# Designing a minibinder for a head decoration protein

The target is a head decoration protein from Desulfovibrionaceae.

Target sequence: MTTAEITSSTLLAGHDVITYQVTLASTGAEVMLQRGTPLGRVTATRKFKAWDPAANDGSEVIAALLAETKTVPAAGDAKSDGYVHGEFHKNAIPWGAATADQISDAVWAMAGRGIYVR

Starting binder: QNYYDIDFDNPEDVLARMEFFLRNAPREYVEMGLRGLAMQVSPEIRNAEWFKEARERVLREKMAQ

Computed backbone of the complex, before any changes:
């Protein structure tokens, strides 16, 4: 039997979620964002993009987790849904290049919005 | 209810979030949520007596549920 790598990733950890419609901002290149991607909200535009812990435009703060895998076009926005409250498995969140310290700080800040990570 | 549009410098929004915790947070997450909120509010709010008293009230009321 050849070894098959079966990765089962369940984002939801039990507590009921609350979802909200989010506008995903284009970034100049087409990108597919995975379900569970942490989203930051740009203060000036109120649009969401992938969390950027090095930003200073508001998107350095996680405000939602993407509820569905969504392709954002290179130009123009995409509408999708984000979880703004709920309980989520840490290992199912695609943290990207974030450091362990950035993730730890983000998990505490997310709890302050009612987004719980375990 | 606008969960992503919280103004952490606005005391009314901060208190509304604490009421949200009373209504919606599982008991095991309330302390974590209050700490996370405290990390995001301004130092002026974080050190204010009304904020400290509200945190204690939310904890007390949640544990009594």
């Amino acid at each position: 039997m050849t070894t098959a790598e079966i990765t089962s990733s369940t984002l939801l950890a039990g507590h009921d979620v609350i979802t909200y419609q989010v506008t995903l901002a284009s970034t100049g290149a087409e990108v597919m964002l995975q379900r569970g991607t942490p989203l930051g909200r740009v203060t000036a535009t109120r649009k969401f993009k992938a969390w950027d812990p090095a930003a200073n435009d508001g998107s350095e703060v996680i405000a939602a987790l993407l509820a569905e895998t969504k392709t954002v076009p290179a130009a123009g926005d995409a509408k999708s849904d984000g979880y703004v409250h709920g309980e989520f498995h840490k290992n199912a969140i695609p943290w990207g290049a974030a450091t362990a310290d950035q993730i730890s700080d983000a998990v505490w800040a997310m709890a302050g919005r009612g987004i719980y990570v375990r | 209810q606008n969960y992503y549009d919280i103004d952490f410098d606005n005391p009314e929004d901060v208190l509304a979030r604490m009421e949200f915790f009373l209504r919606n947070a599982p008991r095991e997450y309330v302390e974590m949520g209050l700490r996370g909120l405290a990390m995001q509010v301004s130092p002026e709010i974080r050190n204010a007596e009304w904020f400290k008293e509200a945190r204690e009230r939310v904890l007390r009321e949640k544990m009594a549920q």

Every structure and effect described here is a computed prediction, and no binding was measured.

## The binder's loops

What does F8D+P26I do to the starting design, our first template? Binder Phe8 rests against target Arg113, and Pro26 against target His15 and Tyr116. The mutant is predicted to destabilize the complex strongly, and the calculation cannot place it reliably. Trading an aromatic ring for a charge, or removing a proline that may shape its loop, could each be responsible.

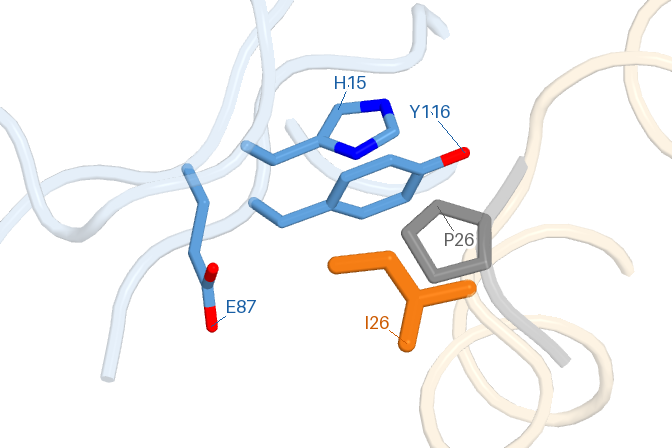
P26I beside target His15, Glu87 and Tyr116, with the old side chain gray, the new one orange and target residues blue. Dashes in these pictures mark polar contacts in a single prediction; the text counts only contacts that most of the models share.

How does D5E+G33S compare? Binder Asp5 forms a salt bridge with target Arg41, while Gly33 in helix 2 grazes target Ala111 and Gly112. The mutant ranks higher and becomes the template. Glu5 pairs with both Arg41 and Arg46 of the target, and Ser33 hydrogen-bonds to target Tyr116 and the Ala111 backbone. Either new polar partnership could explain the gain.

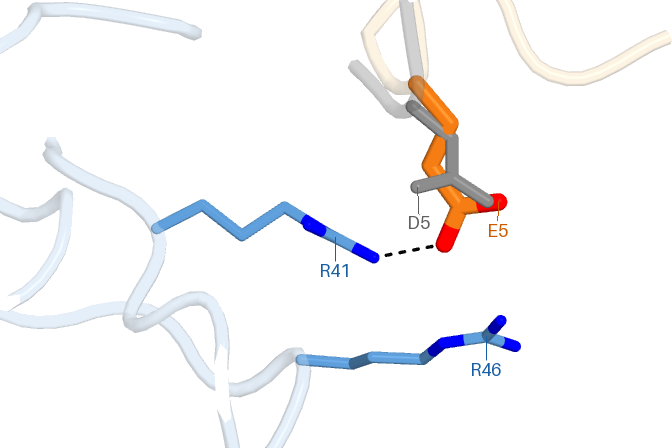
D5E with target Arg41 and Arg46.

What comes of Y4A+F8W+L59R? Binder Tyr4 lies against target Tyr20, Arg41, Phe48 and Val84, Phe8 meets target Arg113, and Leu59 has no lasting target contact. The calculation favors this mutant, so all three changes enter the template. Ala4 still touches Tyr20 and Phe48 and keeps a backbone hydrogen bond to Arg113. Trp8 only brushes the target, and Arg59 stays clear. Binder Asn2 now reaches target Tyr20, and Ile6 and Arg17 settle against Arg113, though Ser33 and Gln40 lose bonds to the target backbone. A smaller residue 4 may let the loop reseat, but its effect is not isolated.

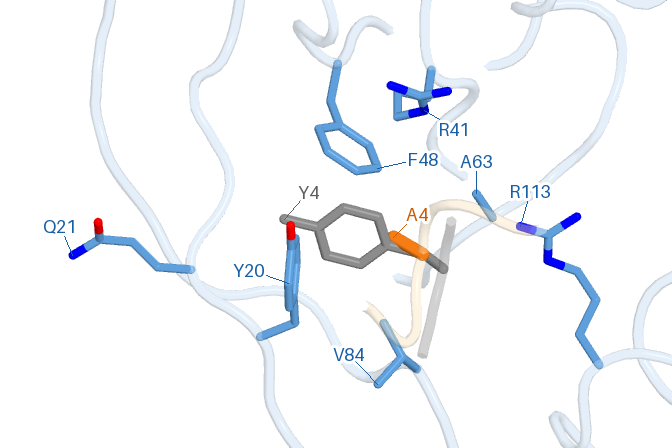
Y4A among target Tyr20, Gln21, Arg41, Phe48, Ala63, Val84 and Arg113.

## Helix 1 and the N-terminal loop

What is the effect of N2R+F20L? Binder Asn2 hydrogen-bonds to target Tyr20, and binder Phe20 covers target Ile18 and His85. The pair is predicted to be strongly deleterious. Neither new residue holds on to the target, suggesting that leucine cannot stand in for the flat ring and that arginine does not replace the lost bond.

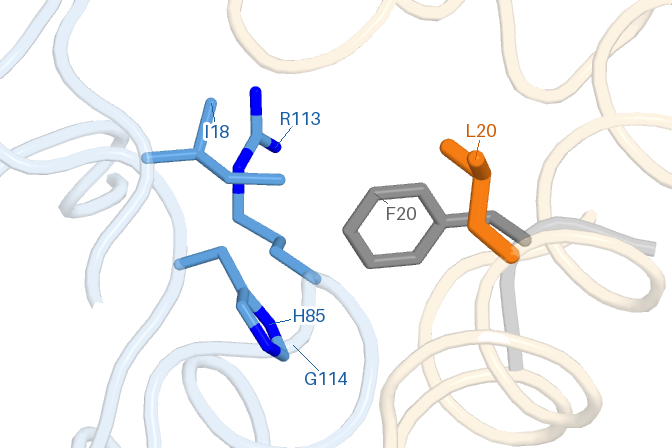
F20L near target Ile18, His85, Arg113 and Gly114.

How does the conservative pair I6M+R17K fare? Binder Ile6 and Arg17 both lean on target Arg113, and Arg17 also hydrogen-bonds to its backbone. The mutant ranks lower. Lys17 preserves both interactions, whereas Met6 only skims Arg113, so looser packing by the flexible methionine is a possible cause.

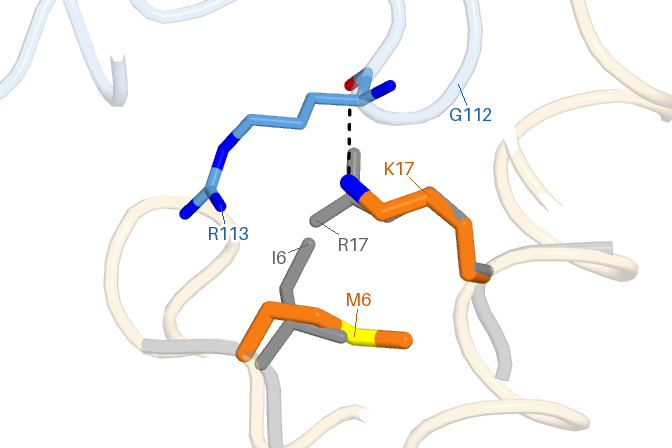
R17K and I6M beside target Gly112 and Arg113.

What happens with Y3F+F20Y+N24H? Binder Tyr3 contacts target Ile18 and Val84, Phe20 contacts Ile18 and His85, and Asn24 makes backbone hydrogen bonds with target His15 and His85. The calculation strongly disfavors the combination. Phe3 keeps its partners and adds His85. Binder Tyr20 hydrogen-bonds to His85 but leaves Ile18, His24 loses the asparagine's bonds, and Ala4 loses its bond to target Arg113. These losses probably outweigh the new contacts.

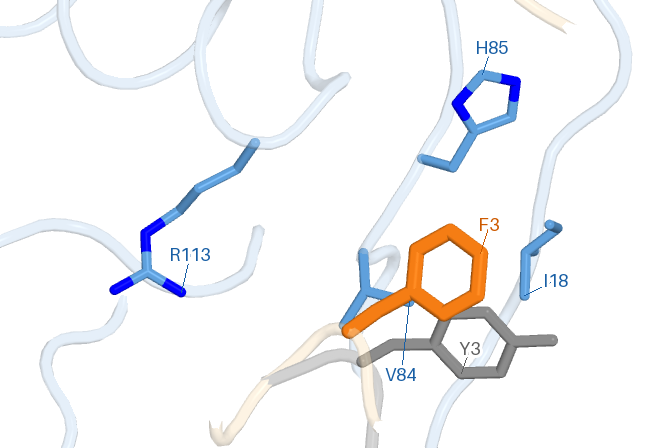
Y3F with target Ile18, Val84, His85 and Arg113.

## Helix 2 and the surrounding loops

How does the template respond to W8R+G36D+Q40R? Binder Trp8 lightly touches target Gly112 and Arg113, Gly36 lies just against target Trp108 and Gly112, and Gln40 rests on target Ala109. The mutant ranks far lower, with no dependable bound arrangement. Aspartate may crowd the target helix, and Arg8 may be repelled by Arg113.

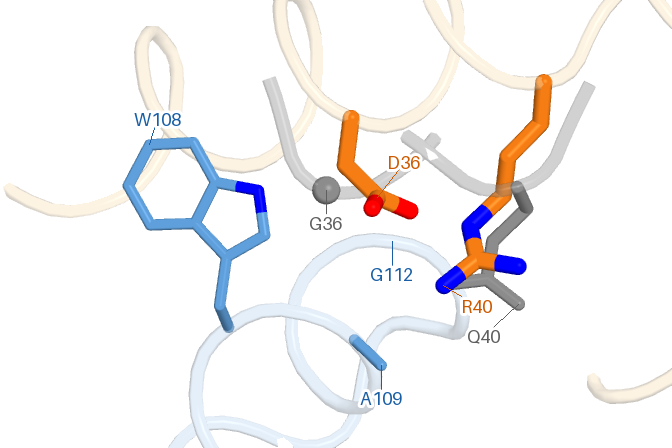
G36D and Q40R facing target Trp108, Ala109 and Gly112.

And what of I6L+G36E? Binder Ile6 sits on target Arg113, and Gly36 faces target Trp108 and Gly112. A large destabilization of the complex is predicted. Glu36 does pack against Trp108 and Ala111, but Leu6 leaves the target, and binder Asn2, Ala4 and Glu5 lose interactions with target Tyr20 or Arg41. A side chain at 36 may shift the binder enough to disturb this loop, though the leucine could contribute.

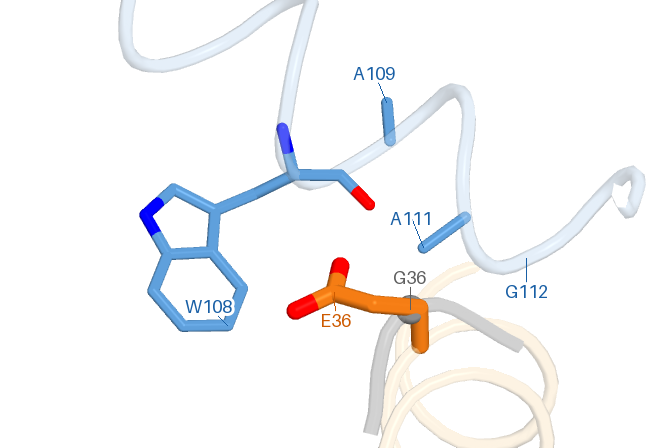
G36E beside target Trp108, Ala109, Ala111 and Gly112.

Where does Y3V+P26L land? Binder Tyr3 spans target Ile18 and Val84, and Pro26 spans target His15 and Tyr116. It lands below the template. Val3 retains only Val84, and Leu26 only His15. Both rings seem to cover surface that these aliphatic replacements miss.

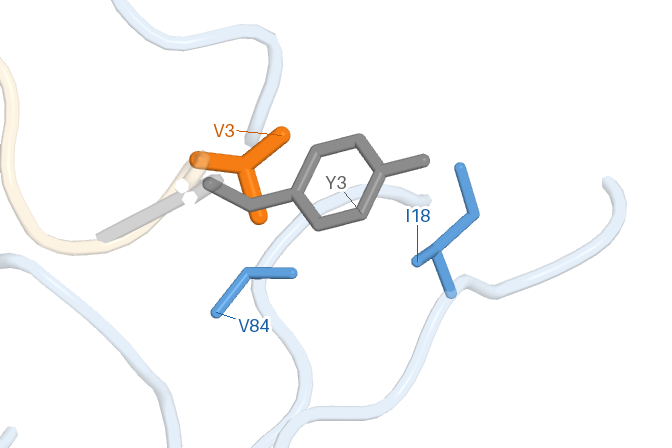
Y3V with target Ile18 and Val84.

What follows from E5D+I6L? Binder Glu5 packs against and pairs with target Arg41 and Arg46, while Ile6 touches target Arg113. The changes are predicted to be deleterious. Asp5 keeps both salt bridges, giving up only the packing on Arg46, and Leu6 still meets Arg113. Such similar contacts do little to explain the drop.

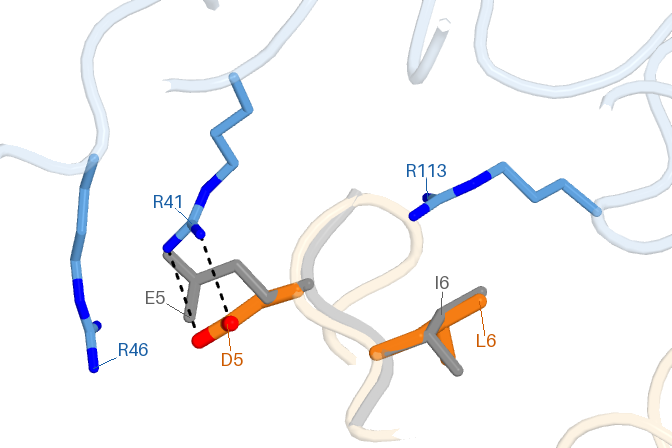
E5D and I6L near target Arg41, Arg46 and Arg113.

How is F20R+Y29A+Q40R judged? Binder Phe20 lies on target Ile18 and His85, Tyr29 hydrogen-bonds to target Glu87 and packs against it and Tyr116, and Gln40 meets target Ala109. The mutant is heavily disfavored, and its position on the target is uncertain. Removing two aromatic rings probably costs much of the packing, although Arg40 may share the blame.

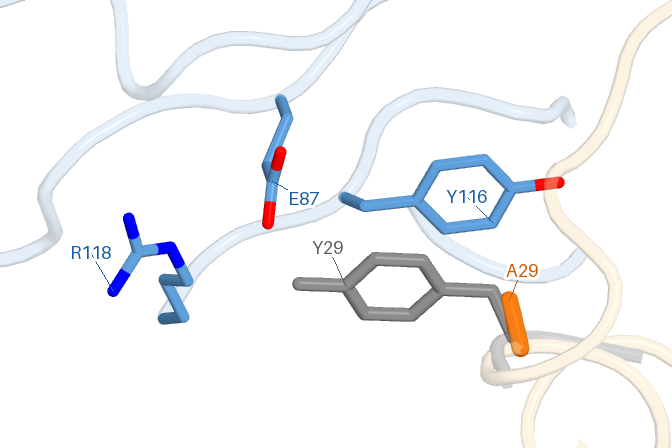
Y29A laid onto the earlier design's pose, with target Glu87, Tyr116 and Arg118.

What does the calculation make of E5I+I6L+A25E? Binder Glu5 pairs with target Arg41 and Arg46, Ile6 contacts target Arg113, and Ala25 grazes target Tyr116. It ranks the mutant much lower. Glu25 gains hydrogen bonds to target His85 and Tyr116, but Ile5 cannot form salt bridges and Leu6 loses contact. Binder Glu28 also ends up near the like-charged target Glu87. The new bonds apparently cannot offset the poorer charge pairing and loosened loop.

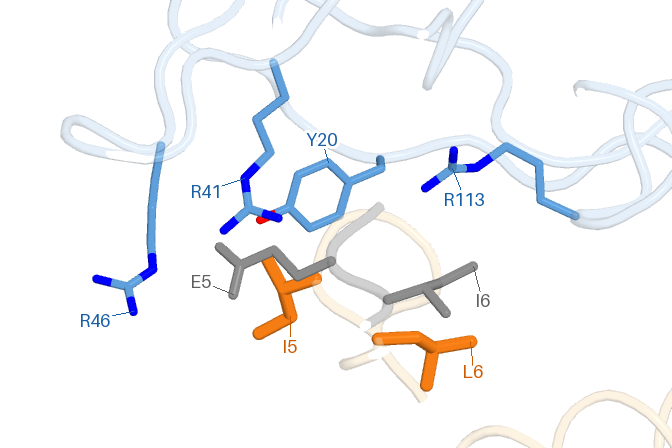
E5I and I6L with target Tyr20, Arg41, Arg46 and Arg113.

## Across helices 1 and 2

What results from F20L+R35Q? Binder Phe20 contacts target Ile18 and His85, and Arg35 lies along target Trp108. The mutant is predicted to destabilize the complex. Gln35 stays on Trp108, while Leu20 again fails to hold the target, making the missing ring the likelier cause. Binder Arg17 also sits near the like charge of target Arg113.

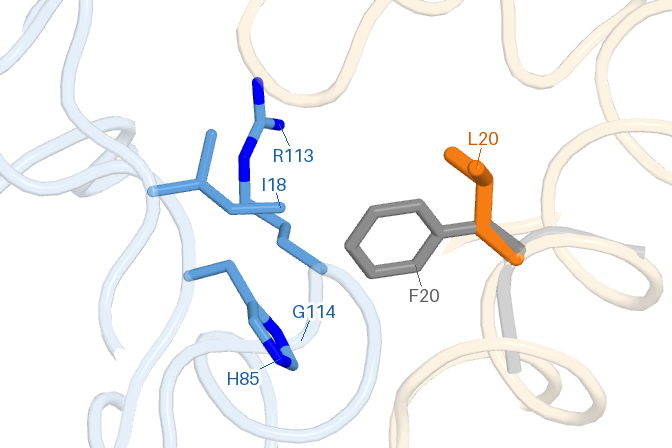
F20L near target Ile18, His85, Arg113 and Gly114.

How does E5D+F21L+R35M perform? Binder Glu5 pairs with target Arg41 and Arg46, Phe21 rests on target Gly112, and Arg35 on target Trp108. The set is predicted to be neutral, and the template stays. Asp5 keeps only Arg41, Leu21 makes glancing contacts around Gly112, and Met35 still packs on Trp108. Binder Ser33 regains its bond to the target Ala111 backbone. These positions may have some latitude, or the effects may cancel.

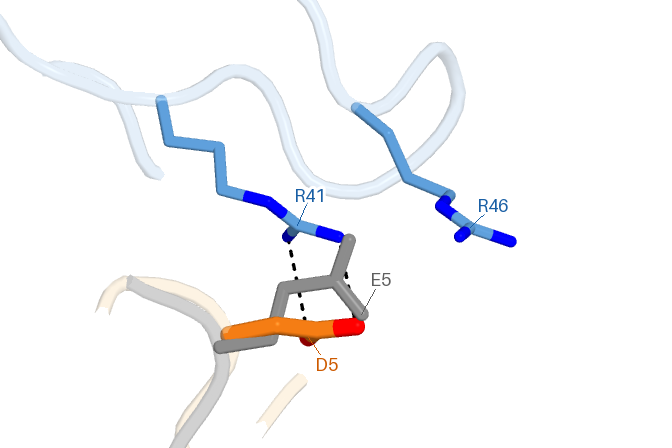
E5D with target Arg41 and Arg46.

What about W8F+R17Q? Binder Trp8 brushes target Gly112 and Arg113, while Arg17 packs on Arg113 and hydrogen-bonds to its backbone. The pair is predicted to be beneficial and is carried into the template. The restored Phe8 packs on Arg113, and Gln17 bonds to the Gly112 backbone. Binder Tyr3 and Glu5 take over from Asn2 at target Tyr20, Ile6 leaves Arg113, and Gln40 recovers its bond to target Ala109. A better-fitting ring and the removal of a positive charge near Arg113 are both plausible reasons.

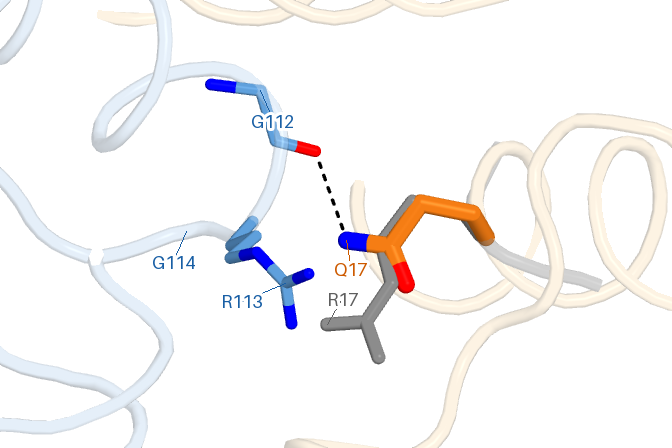
R17Q beside target Gly112, Arg113 and Gly114.

What do we get from S33T+G36K? Binder Ser33 hydrogen-bonds to target Tyr116, and Gly36 lies close to target Trp108 and Gly112. The mutant falls far down the ranking, without a trustworthy placement. As with the acidic replacements, there may be too little room at 36, though threonine's extra methyl group could also interfere.

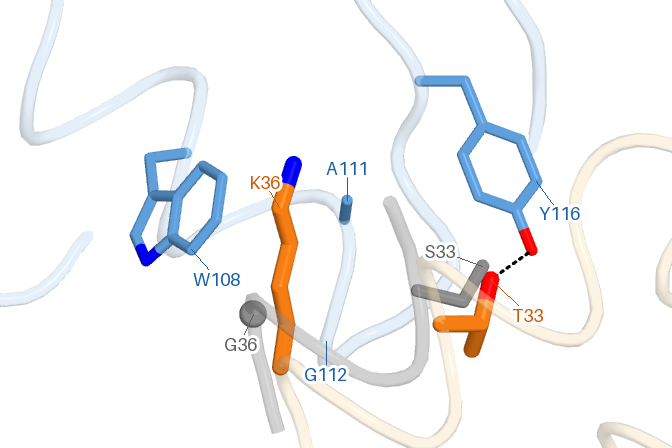
S33T and G36K facing target Trp108, Ala111, Gly112 and Tyr116.

What difference does F20H+L37F make? Binder Phe20 covers target Ile18 and His85, and Leu37 just reaches target Gly112. The mutant ranks about level with the template, which is kept. His20 retains His85 but not Ile18, while Phe37 packs against Gly112. Histidine may partly substitute as a flat ring, or Phe37 may compensate for it.

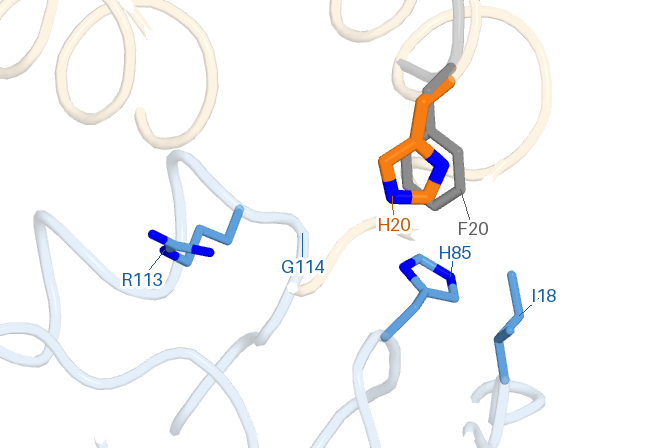
F20H near target Ile18, His85, Arg113 and Gly114.

How does F20T+G36F+L37N turn out? Binder Phe20 sits on target Ile18 and His85, with Gly36 near target Trp108 and both Gly36 and Leu37 grazing target Gly112. It is predicted to be severely deleterious, and no reliable complex emerges. Losing the ring at 20 and adding bulk at 36 both echo earlier setbacks, but neither can be separated from L37N.

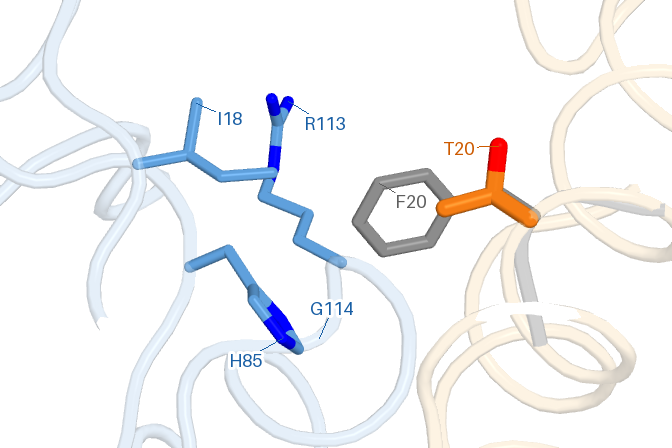
F20T laid onto the earlier design's pose, with target Ile18, His85, Arg113 and Gly114.

## The interface as a whole

The best design is the template produced by W8F+R17Q. It differs from the start by Y4A+D5E+R17Q+G33S+L59R and ranks far higher, with a confidently predicted interface.

Its sequence: QNYAEIDFDNPEDVLAQMEFFLRNAPREYVEMSLRGLAMQVSPEIRNAEWFKEARERVRREKMAQ

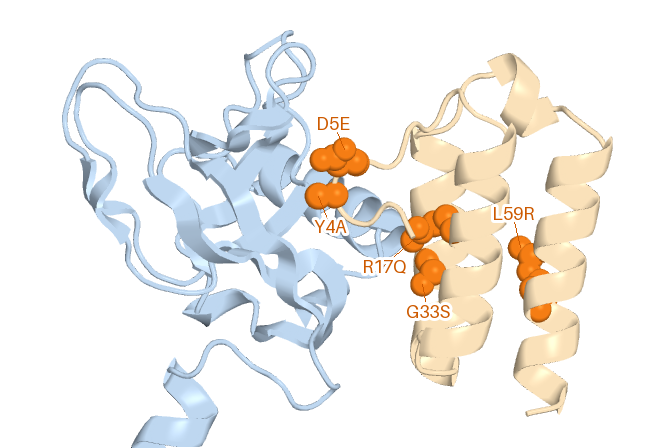
The whole final complex, with the target pale blue, the binder pale orange and side chains that differ from the start as orange spheres.

Because changes always came in groups, the preferences at single positions are inferences. In the binder's N-terminal loop, the predictions favor an aromatic residue at 3 over target Ile18 and Val84, an acid at 5 for target Arg41 and Arg46, and phenylalanine at 8 against target Arg113. Alanine suffices at 4, and isoleucine is best kept at 6.

Around helix 1, they favor neutral Gln17 bonding to the target backbone and a flat ring at 20, with phenylalanine covering both Ile18 and His85 of the target. Binder Asn24 and Pro26 hold the area near target His15.

In helix 2, binder Tyr29 and Ser33 supply hydroxyl groups to target Glu87 and Tyr116. Met32, Arg35 and Met39 cover target Trp108, and Gln40 bonds to the target Ala109 backbone. The predictions favor keeping glycine at 36, since every mutant with a charged or bulky residue there ranks far lower. They also argue against losing the acid at 5, the ring at 20 or the proline at 26, and against arginine at 40 or a charge at 8.